# Varying a minibinder against a Streptomyces primase C-terminal domain protein

The starting design is a 75-residue helical minibinder that rests its third and fourth helices against a mostly helical surface of the target. That target is a Primase C-terminal 1 domain-containing protein from Streptomyces, possibly just one domain of it.

Target sequence: MIAPPPRTHRATTRPHHQGQGLIHFVLSAREGQRNTRLFWAACRAYENGLGDTLTEALASAAIRTGLPEHEARATIQSAARLTAG

Starting binder: ETDIERFYEEIKGEKNIRKIRRLLKELFRRALPLLSAEERRLFQRAYEAAVELLEESPDAAEMFARRLLRYLARR

Structure prediction before any mutation:
């Protein structure tokens, strides 16, 4: 019997898969959640090293759901600060 | 060994949303005195986002705890 590894092997951290899921998460936001969903998605993108490539798409998705552009940009900046380490 | 590190490990392994919410609240409450004013504001935003999305994305709770622990350990 091989001992099971720690609980990290199932996480889908590949940029391709996670990026698509994050964009869909933002696009499916309901009223009152647009800013919050964008914040979490951007934090996830930065943590996975995808901030420069994915945050423009995430912001655009949020803006398409009705989030004002200046709010989307501020939210992206907040996410960058949280994940800057 | 620290209480905050233990809260992170419990959150990482927990599936019960109500319990995760309770762990997050206690973790943040214990961390607040250790944060600067600017850090408190930033982490307040992150805490609120994680709680709001617990049912849709419980991974946000793990991320909140991980970032908080990292800030307290170094910066």
């Amino acid at each position: 019997m091989i001992a099971p590894p720690p609980r990290t092997h199932r996480a889908t951290t590949r940029p391709h898969h996670q990026g698509q899921g994050l964009i869909h998460f933002v696009l499916s936001a309901r009223e009152g959640q647009r800013n919050t969903r964008l914040f979490w998605a951007a934090c996830r993108a930065y943590e996975n090293g995808l901030g420069d490539t994915l945050t423009e798409a995430l912001a655009s998705a949020a803006i398409r759901t009705g989030l004002p552009e200046h709010e989307a940009r501020a939210t992206i900046q907040s996410a960058a600060r949280l994940t800057a380490g | 060994e620290t209480d905050i590190e233990r809260f992170y490990e419990e959150i990482k392994g927990e599936k019960n949303i109500r319990k995760i919410r309770r762990l997050l609240k206690e973790l943040f409450r214990r961390a607040l005195p250790l944060l600067s004013a600017e850090e408190r504001r930033l982490f307040q935003r992150a805490y609120e986002a994680a709680v709001e999305l617990l049912e849709e994305s419980p991974d946000a709770a793990e991320m909140f705890a991980r970032r908080l622990l990292r800030y307290l350990a170094r910066r």

Every structure and binding effect described here comes from computation rather than measurement.

The binder's helix 3 runs past the target's Thr36, Phe39, Trp40 and Leu82, while helix 4 meets the target's Trp40, Cys43, Arg44, Glu47 and C-terminal end. Each variant is compared with the parent sequence, meaning the best design so far.

## 1. Lys19 to Arg

The binder's Lys19, in helix 2, has no lasting contact with the target. Is substituting Arg enhancing, neutral or detrimental for affinity?

Neutral, by prediction, so the parent sequence stays. Arg19 does not engage the target either, and it preserves the positive charge.

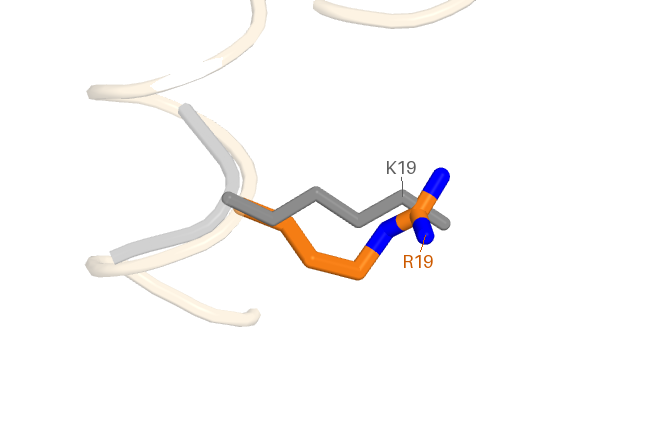
Lys19 to Arg is shown with the old side chain gray and the new one orange; target residues, blue in close-ups, are too distant to appear. In every panel, a dashed line is a polar contact in that particular model; the text follows the consensus of the predictions, so the two can differ.

## 2. Met63 to Phe

The binder's Met63, in helix 4, lies against the target's Cys43, Arg44 and Glu47. Should I prioritize Phe here when choosing binders to make?

There is no particular reason to: predicted binding is about unchanged, and Met stays. Phe63 still meets Cys43 and Glu47 but trades Arg44 for the target's Leu82. The two large hydrophobic side chains seem to serve about equally.

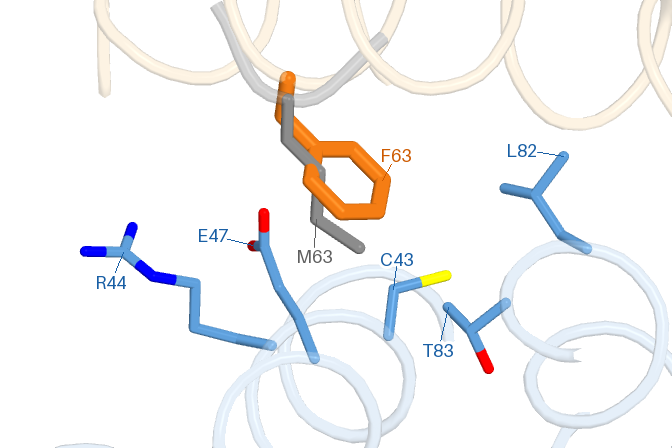
Met63 to Phe is shown with the target's Cys43, Arg44, Glu47 and Leu82.

## 3. Ser57 to Val and Tyr71 to Arg

The binder's Ser57, in a loop, grazes the target's Phe25 and Trp40, and its Tyr71, in helix 4, hydrogen-bonds to the backbone of target Arg81. Could Val57 and Arg71 weaken the interaction?

Unlikely; they are predicted to strengthen it, and this variant becomes the parent sequence. Val57 settles against both aromatic rings, while Arg71 keeps the backbone bond. A nonpolar side chain plausibly suits those rings better than a hydroxyl does, but neither substitution is tested alone.

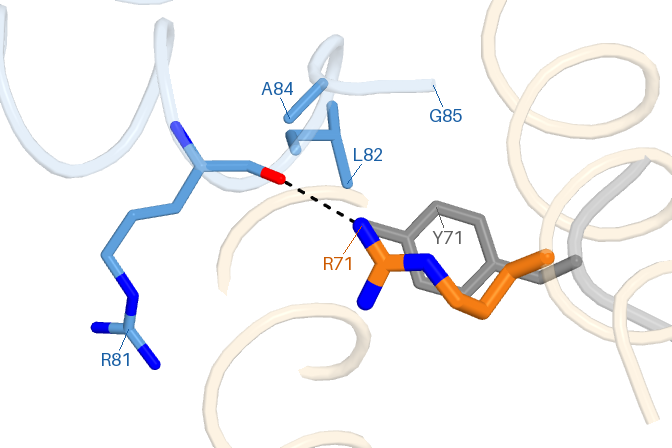
Tyr71 to Arg is shown with the target's Arg81, Leu82, Ala84 and Gly85.

## 4. Val57 to Ile

The binder's loop residue Val57 leans on the target's Phe25 and Trp40. Is binding lower or higher with Ile?

Neither; computed binding is essentially the same, and Val remains. Ile57 touches the same rings, so its extra carbon apparently adds little.

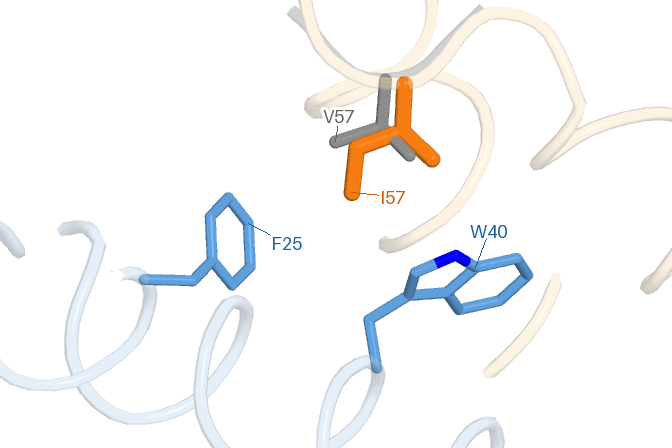
Val57 to Ile is shown beside the target's Phe25 and Trp40.

## 5. Ile4 to Leu and Glu52 to Met

The binder's Ile4, in helix 1, is off the interface, while its Glu52, in helix 3, touches and hydrogen-bonds to target Thr36. Weaker or stronger: the binder with Leu4 and Met52?

Neither, in the model, and the pair is set aside. Leu4 stays off the interface. Met52 lies against the target's Gln33 and Thr36 without the hydrogen bond, so added packing may offset a lost polar interaction.

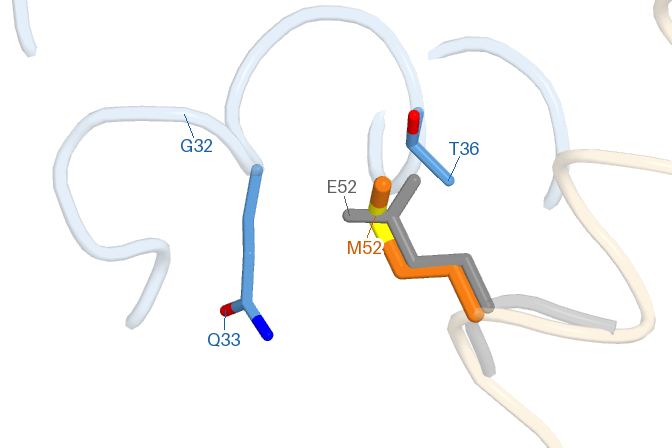
Glu52 to Met is shown with the target's Gly32, Gln33 and Thr36.

## 6. Arg66 to Asn

The binder's Arg66, in helix 4, forms a salt bridge with target Glu47 but also sits near the positive target Arg44. Can you tell me whether Asn here makes a weaker binder?

Not weaker, just equivalent in the prediction, so Arg is retained. Asn66 makes no persistent target contact. Removing an attraction and a repulsion together may leave little net change.

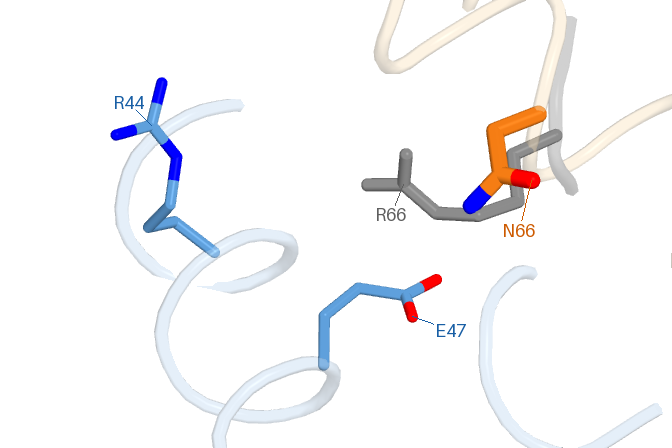
Arg66 to Asn is shown with the target's Arg44 and Glu47.

## 7. Arg66 to Pro

The binder's Arg66 still pairs with target Glu47, close to target Arg44. How would you classify Pro here: enhancing, neutral or detrimental?

Detrimental to predicted affinity, and it is dropped. Pro66 only brushes Glu47, while the binder's Ala60 loses target Trp40 and its Arg71 loses the bond to target Arg81. Asn gives up the salt bridge without a penalty, so the likelier cause is that proline, lacking a backbone amide hydrogen, disturbs helix 4.

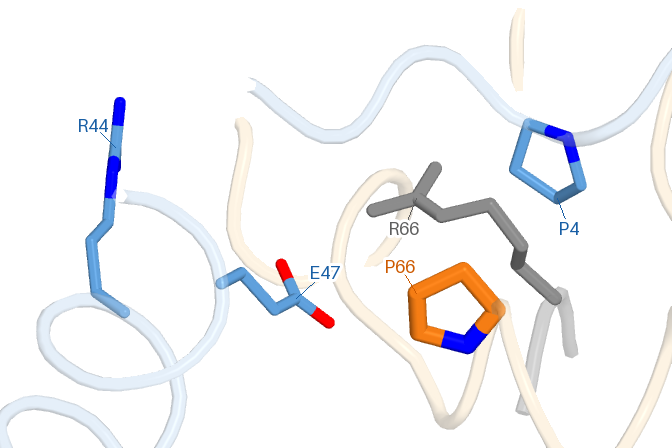
Arg66 to Pro is shown with the target's Pro4, Arg44 and Glu47.

## 8. Glu38 to Tyr and Ala60 to Met

The binder's Glu38, in helix 3, has no stable target partner, and its Ala60, in helix 4, touches target Trp40. Do Tyr38 and Met60 deserve priority?

Not especially; expected binding is about the same, and neither is kept. Tyr38 skims target Arg81, and Met60 stays on Trp40. The binder's Ala49, Ala50 and Phe64 gain contact with that ring as Val57 loses it, suggesting rearranged rather than improved packing.

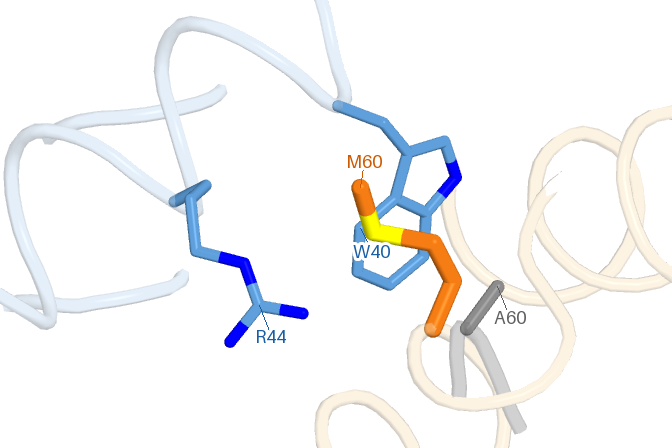
Ala60 to Met is shown with the target's Trp40 and Arg44.

## 9. Leu53 to Phe and Met63 to Arg

The binder's Leu53, in helix 3, contacts the target's Phe25, Thr36 and Trp40, and its Met63 now contacts the target's Trp40, Cys43, Arg44 and Glu47. Could Phe53 and Arg63 weaken the interaction?

Probably not; modelled binding strengthens, and both enter the parent sequence. Phe53 keeps leucine's partners and adds target Arg37. Arg63 forms a salt bridge with Glu47, though it lies against the like-charged Arg44. The broader ring or the new charge pair could be responsible, and this variant cannot separate them.

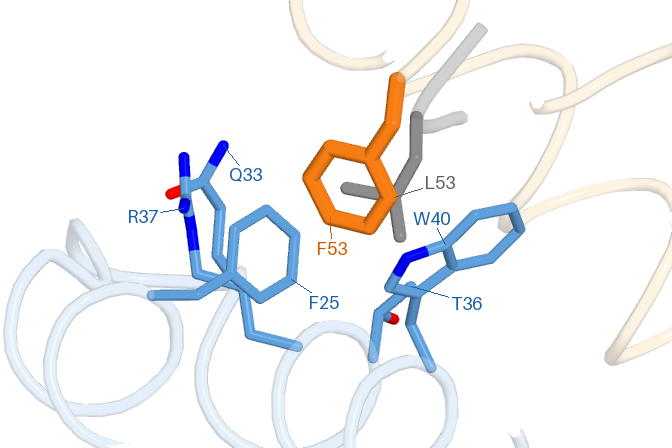
Leu53 to Phe is shown with the target's Phe25, Thr36, Arg37 and Trp40.

## 10. Ala46 to Leu

The binder's Ala46, in helix 3, now touches only target Phe39. Is binding lower or higher after substituting Leu?

Higher, by prediction, and Leu46 is carried forward. It reaches the target's Phe39, Trp40, Cys43 and Leu82, probably filling a hydrophobic hollow that alanine's methyl group leaves open. The binder's Ala50 and Arg63 also come against Trp40, while Val57 loses touch with it.

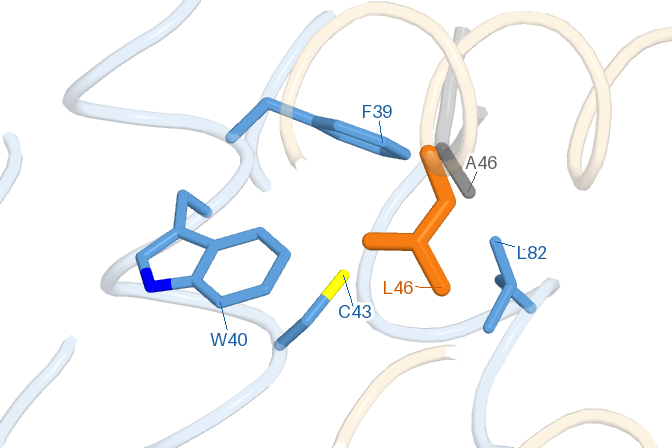
Ala46 to Leu is shown with the target's Phe39, Trp40, Cys43 and Leu82.

## 11. Glu52 to Gln and Arg67 to Ile

The binder's Glu52 now just grazes the target's Gln33 and Thr36. Its Arg67, in helix 4, forms a salt bridge with target Glu47 and lies along the target's Leu82 and Thr83. Weaker or stronger: the binder with Gln52 and Ile67?

Weaker, in the model, so the parent sequence stands. Gln52 is as marginal as Glu was. Ile67 touches Glu47 but cannot pair with its charge, and no longer reaches Leu82 or Thr83. Those losses may explain the decline, although Gln52 could contribute.

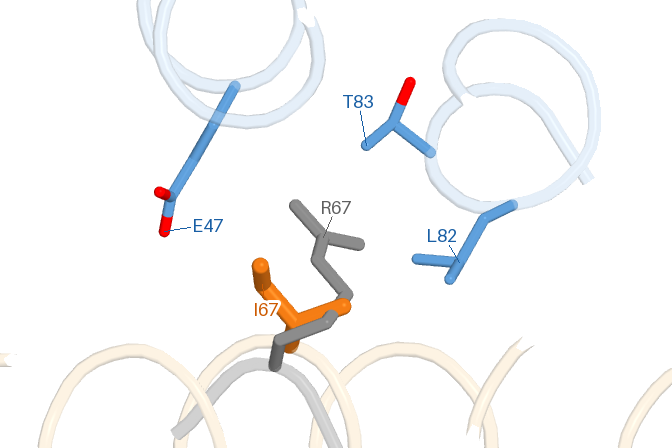
Arg67 to Ile is shown with the target's Glu47, Leu82 and Thr83.

## 12. Gly13 to Arg

The binder's Gly13, in helix 1, lies outside the interface. Would Arg here be enhancing, neutral or detrimental?

Neutral for computed affinity, and Gly stays. Arg13 finds no target partner, presumably being too remote for its charge to matter.

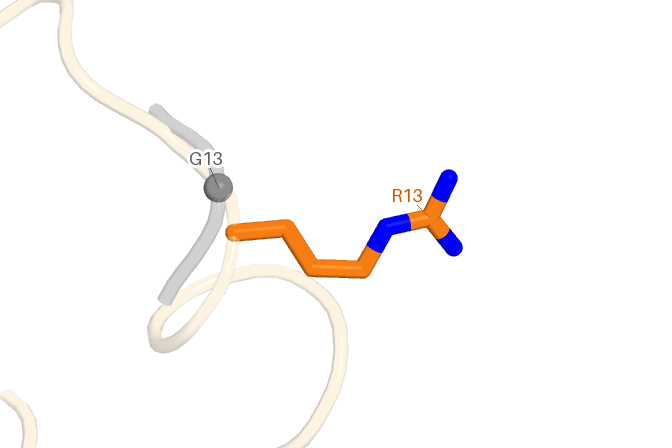
Gly13 to Arg is shown with no target residue near enough to draw.

## 13. Arg63 to Phe

The binder's Arg63 now rests against the target's Trp40 and like-charged Arg44, without its earlier salt bridge. Should I prioritize Phe at this position?

Yes; predicted binding rises, and this variant becomes the parent sequence. Phe63 contacts the target's Trp40, Cys43, Arg44 and Glu47. New salt bridges join binder Asp59 to target Arg44 and binder Arg70 to target Glu47.

Phe only matched Met in variant 2, so the gain likely reflects restored hydrophobic packing and relief of charge repulsion, more than a need for an aromatic ring.

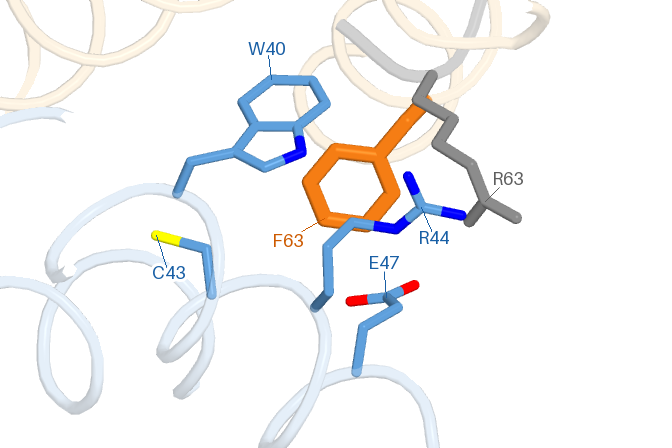
Arg63 to Phe is shown with the target's Trp40, Cys43, Arg44 and Glu47.

## 14. Arg67 to Ile

The binder's Arg67 pairs with target Glu47, touches the target's Leu82 and Thr83, and now hydrogen-bonds to the target backbone at Thr83 and Gly85. Could Ile alone weaken the interaction?

Unlikely; it is predicted to stay similar, and Arg remains. Ile67 touches only Glu47, but the binder's Arg70 and Arg74 take over the bonds to Thr83 and Gly85, respectively, which may compensate. The contrast with variant 11 could stem from Gln52 or from the different parent sequence.

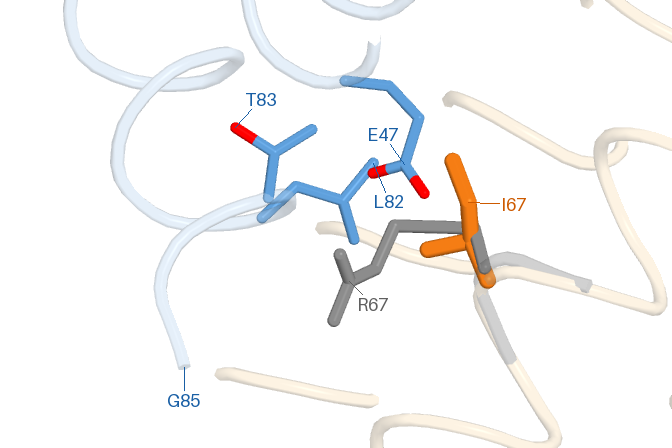
Arg67 to Ile is shown with the target's Glu47, Leu82, Thr83 and Gly85.

## 15. Arg67 to Ile and Arg75 to Gln

The binder's Arg67 spans the target's Glu47 and C-terminal end, whereas its terminal Arg75 has no regular partner. Might Ile67 and Gln75 together make a weaker binder?

Not weaker, just comparable by prediction, and neither is adopted. Ile67 meets the target's Glu47 and Leu82, and Gln75 stays free. Neighbours may again compensate, as binder Arg66 pairs with Glu47 and binder Arg70 bonds to the backbone of target Thr83.

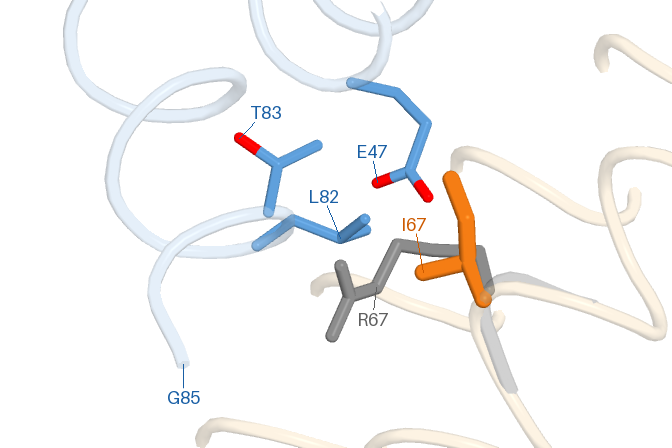
Arg67 to Ile is shown in this variant beside the target's Glu47, Leu82, Thr83 and Gly85.

## 16. Lys15 to Arg and Leu32 to Tyr

Neither the binder's Lys15, in a loop, nor its Leu32, in helix 2, holds a target contact. Is binding lower or higher with Arg15 and Tyr32?

Essentially the same in the model, so the parent sequence is unchanged. Both new residues remain off the interface, which probably explains the result.

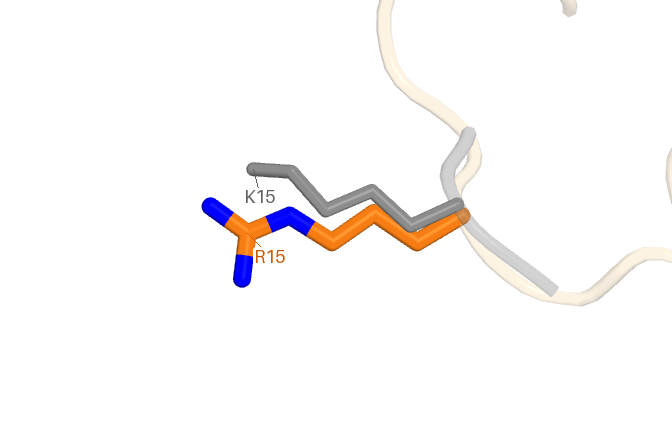
Lys15 to Arg is shown with no target residue within drawing distance.

## What does this target want from a binder?

The best design is variant 13, predicted to bind far better than the start. It carries Ala46 to Leu, Leu53 to Phe, Ser57 to Val, Met63 to Phe and Tyr71 to Arg.

Final binder: ETDIERFYEEIKGEKNIRKIRRLLKELFRRALPLLSAEERRLFQRLYEAAVEFLEEVPDAAEFFARRLLRRLARR

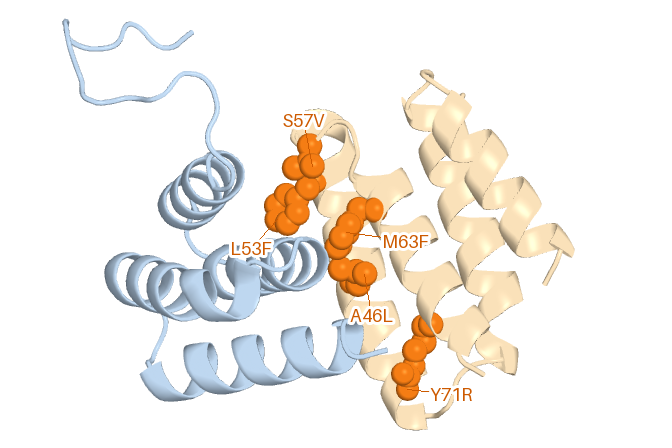
The whole final complex shows the target in pale blue and the binder in pale orange, with side chains that differ from the start as orange spheres.

The predictions favor hydrophobic coverage of the target's Phe25, Phe39, Trp40, Cys43 and Leu82. On the binder, the clearest evidence supports Leu over Ala at 46 and a large nonpolar residue at 63. Phe53 and Val57 extend the coverage, though each arrives with a second substitution. The binder's Leu42, Phe43, Ala50 and Ala60 complete this face, and extra bulk at 57 or 60 brings no evident gain.

Around that core, the modelled interface pairs opposite charges. The binder's Glu38, Glu56 and Asp59 meet the target's Arg81, Arg37 and Arg44, respectively, and its Arg67 and Arg70 meet target Glu47. Binder Arg45 hydrogen-bonds to the target's Asn35 and Thr75. Arginine at 66 or 67 can be dispensable, depending on the replacement and the surrounding sequence.

The substitutions tried away from the interface offer no predicted benefit. The predictions argue against proline at 66 within helix 4, a positive charge at 63 beside target Arg44, and combining Gln52 with Ile67.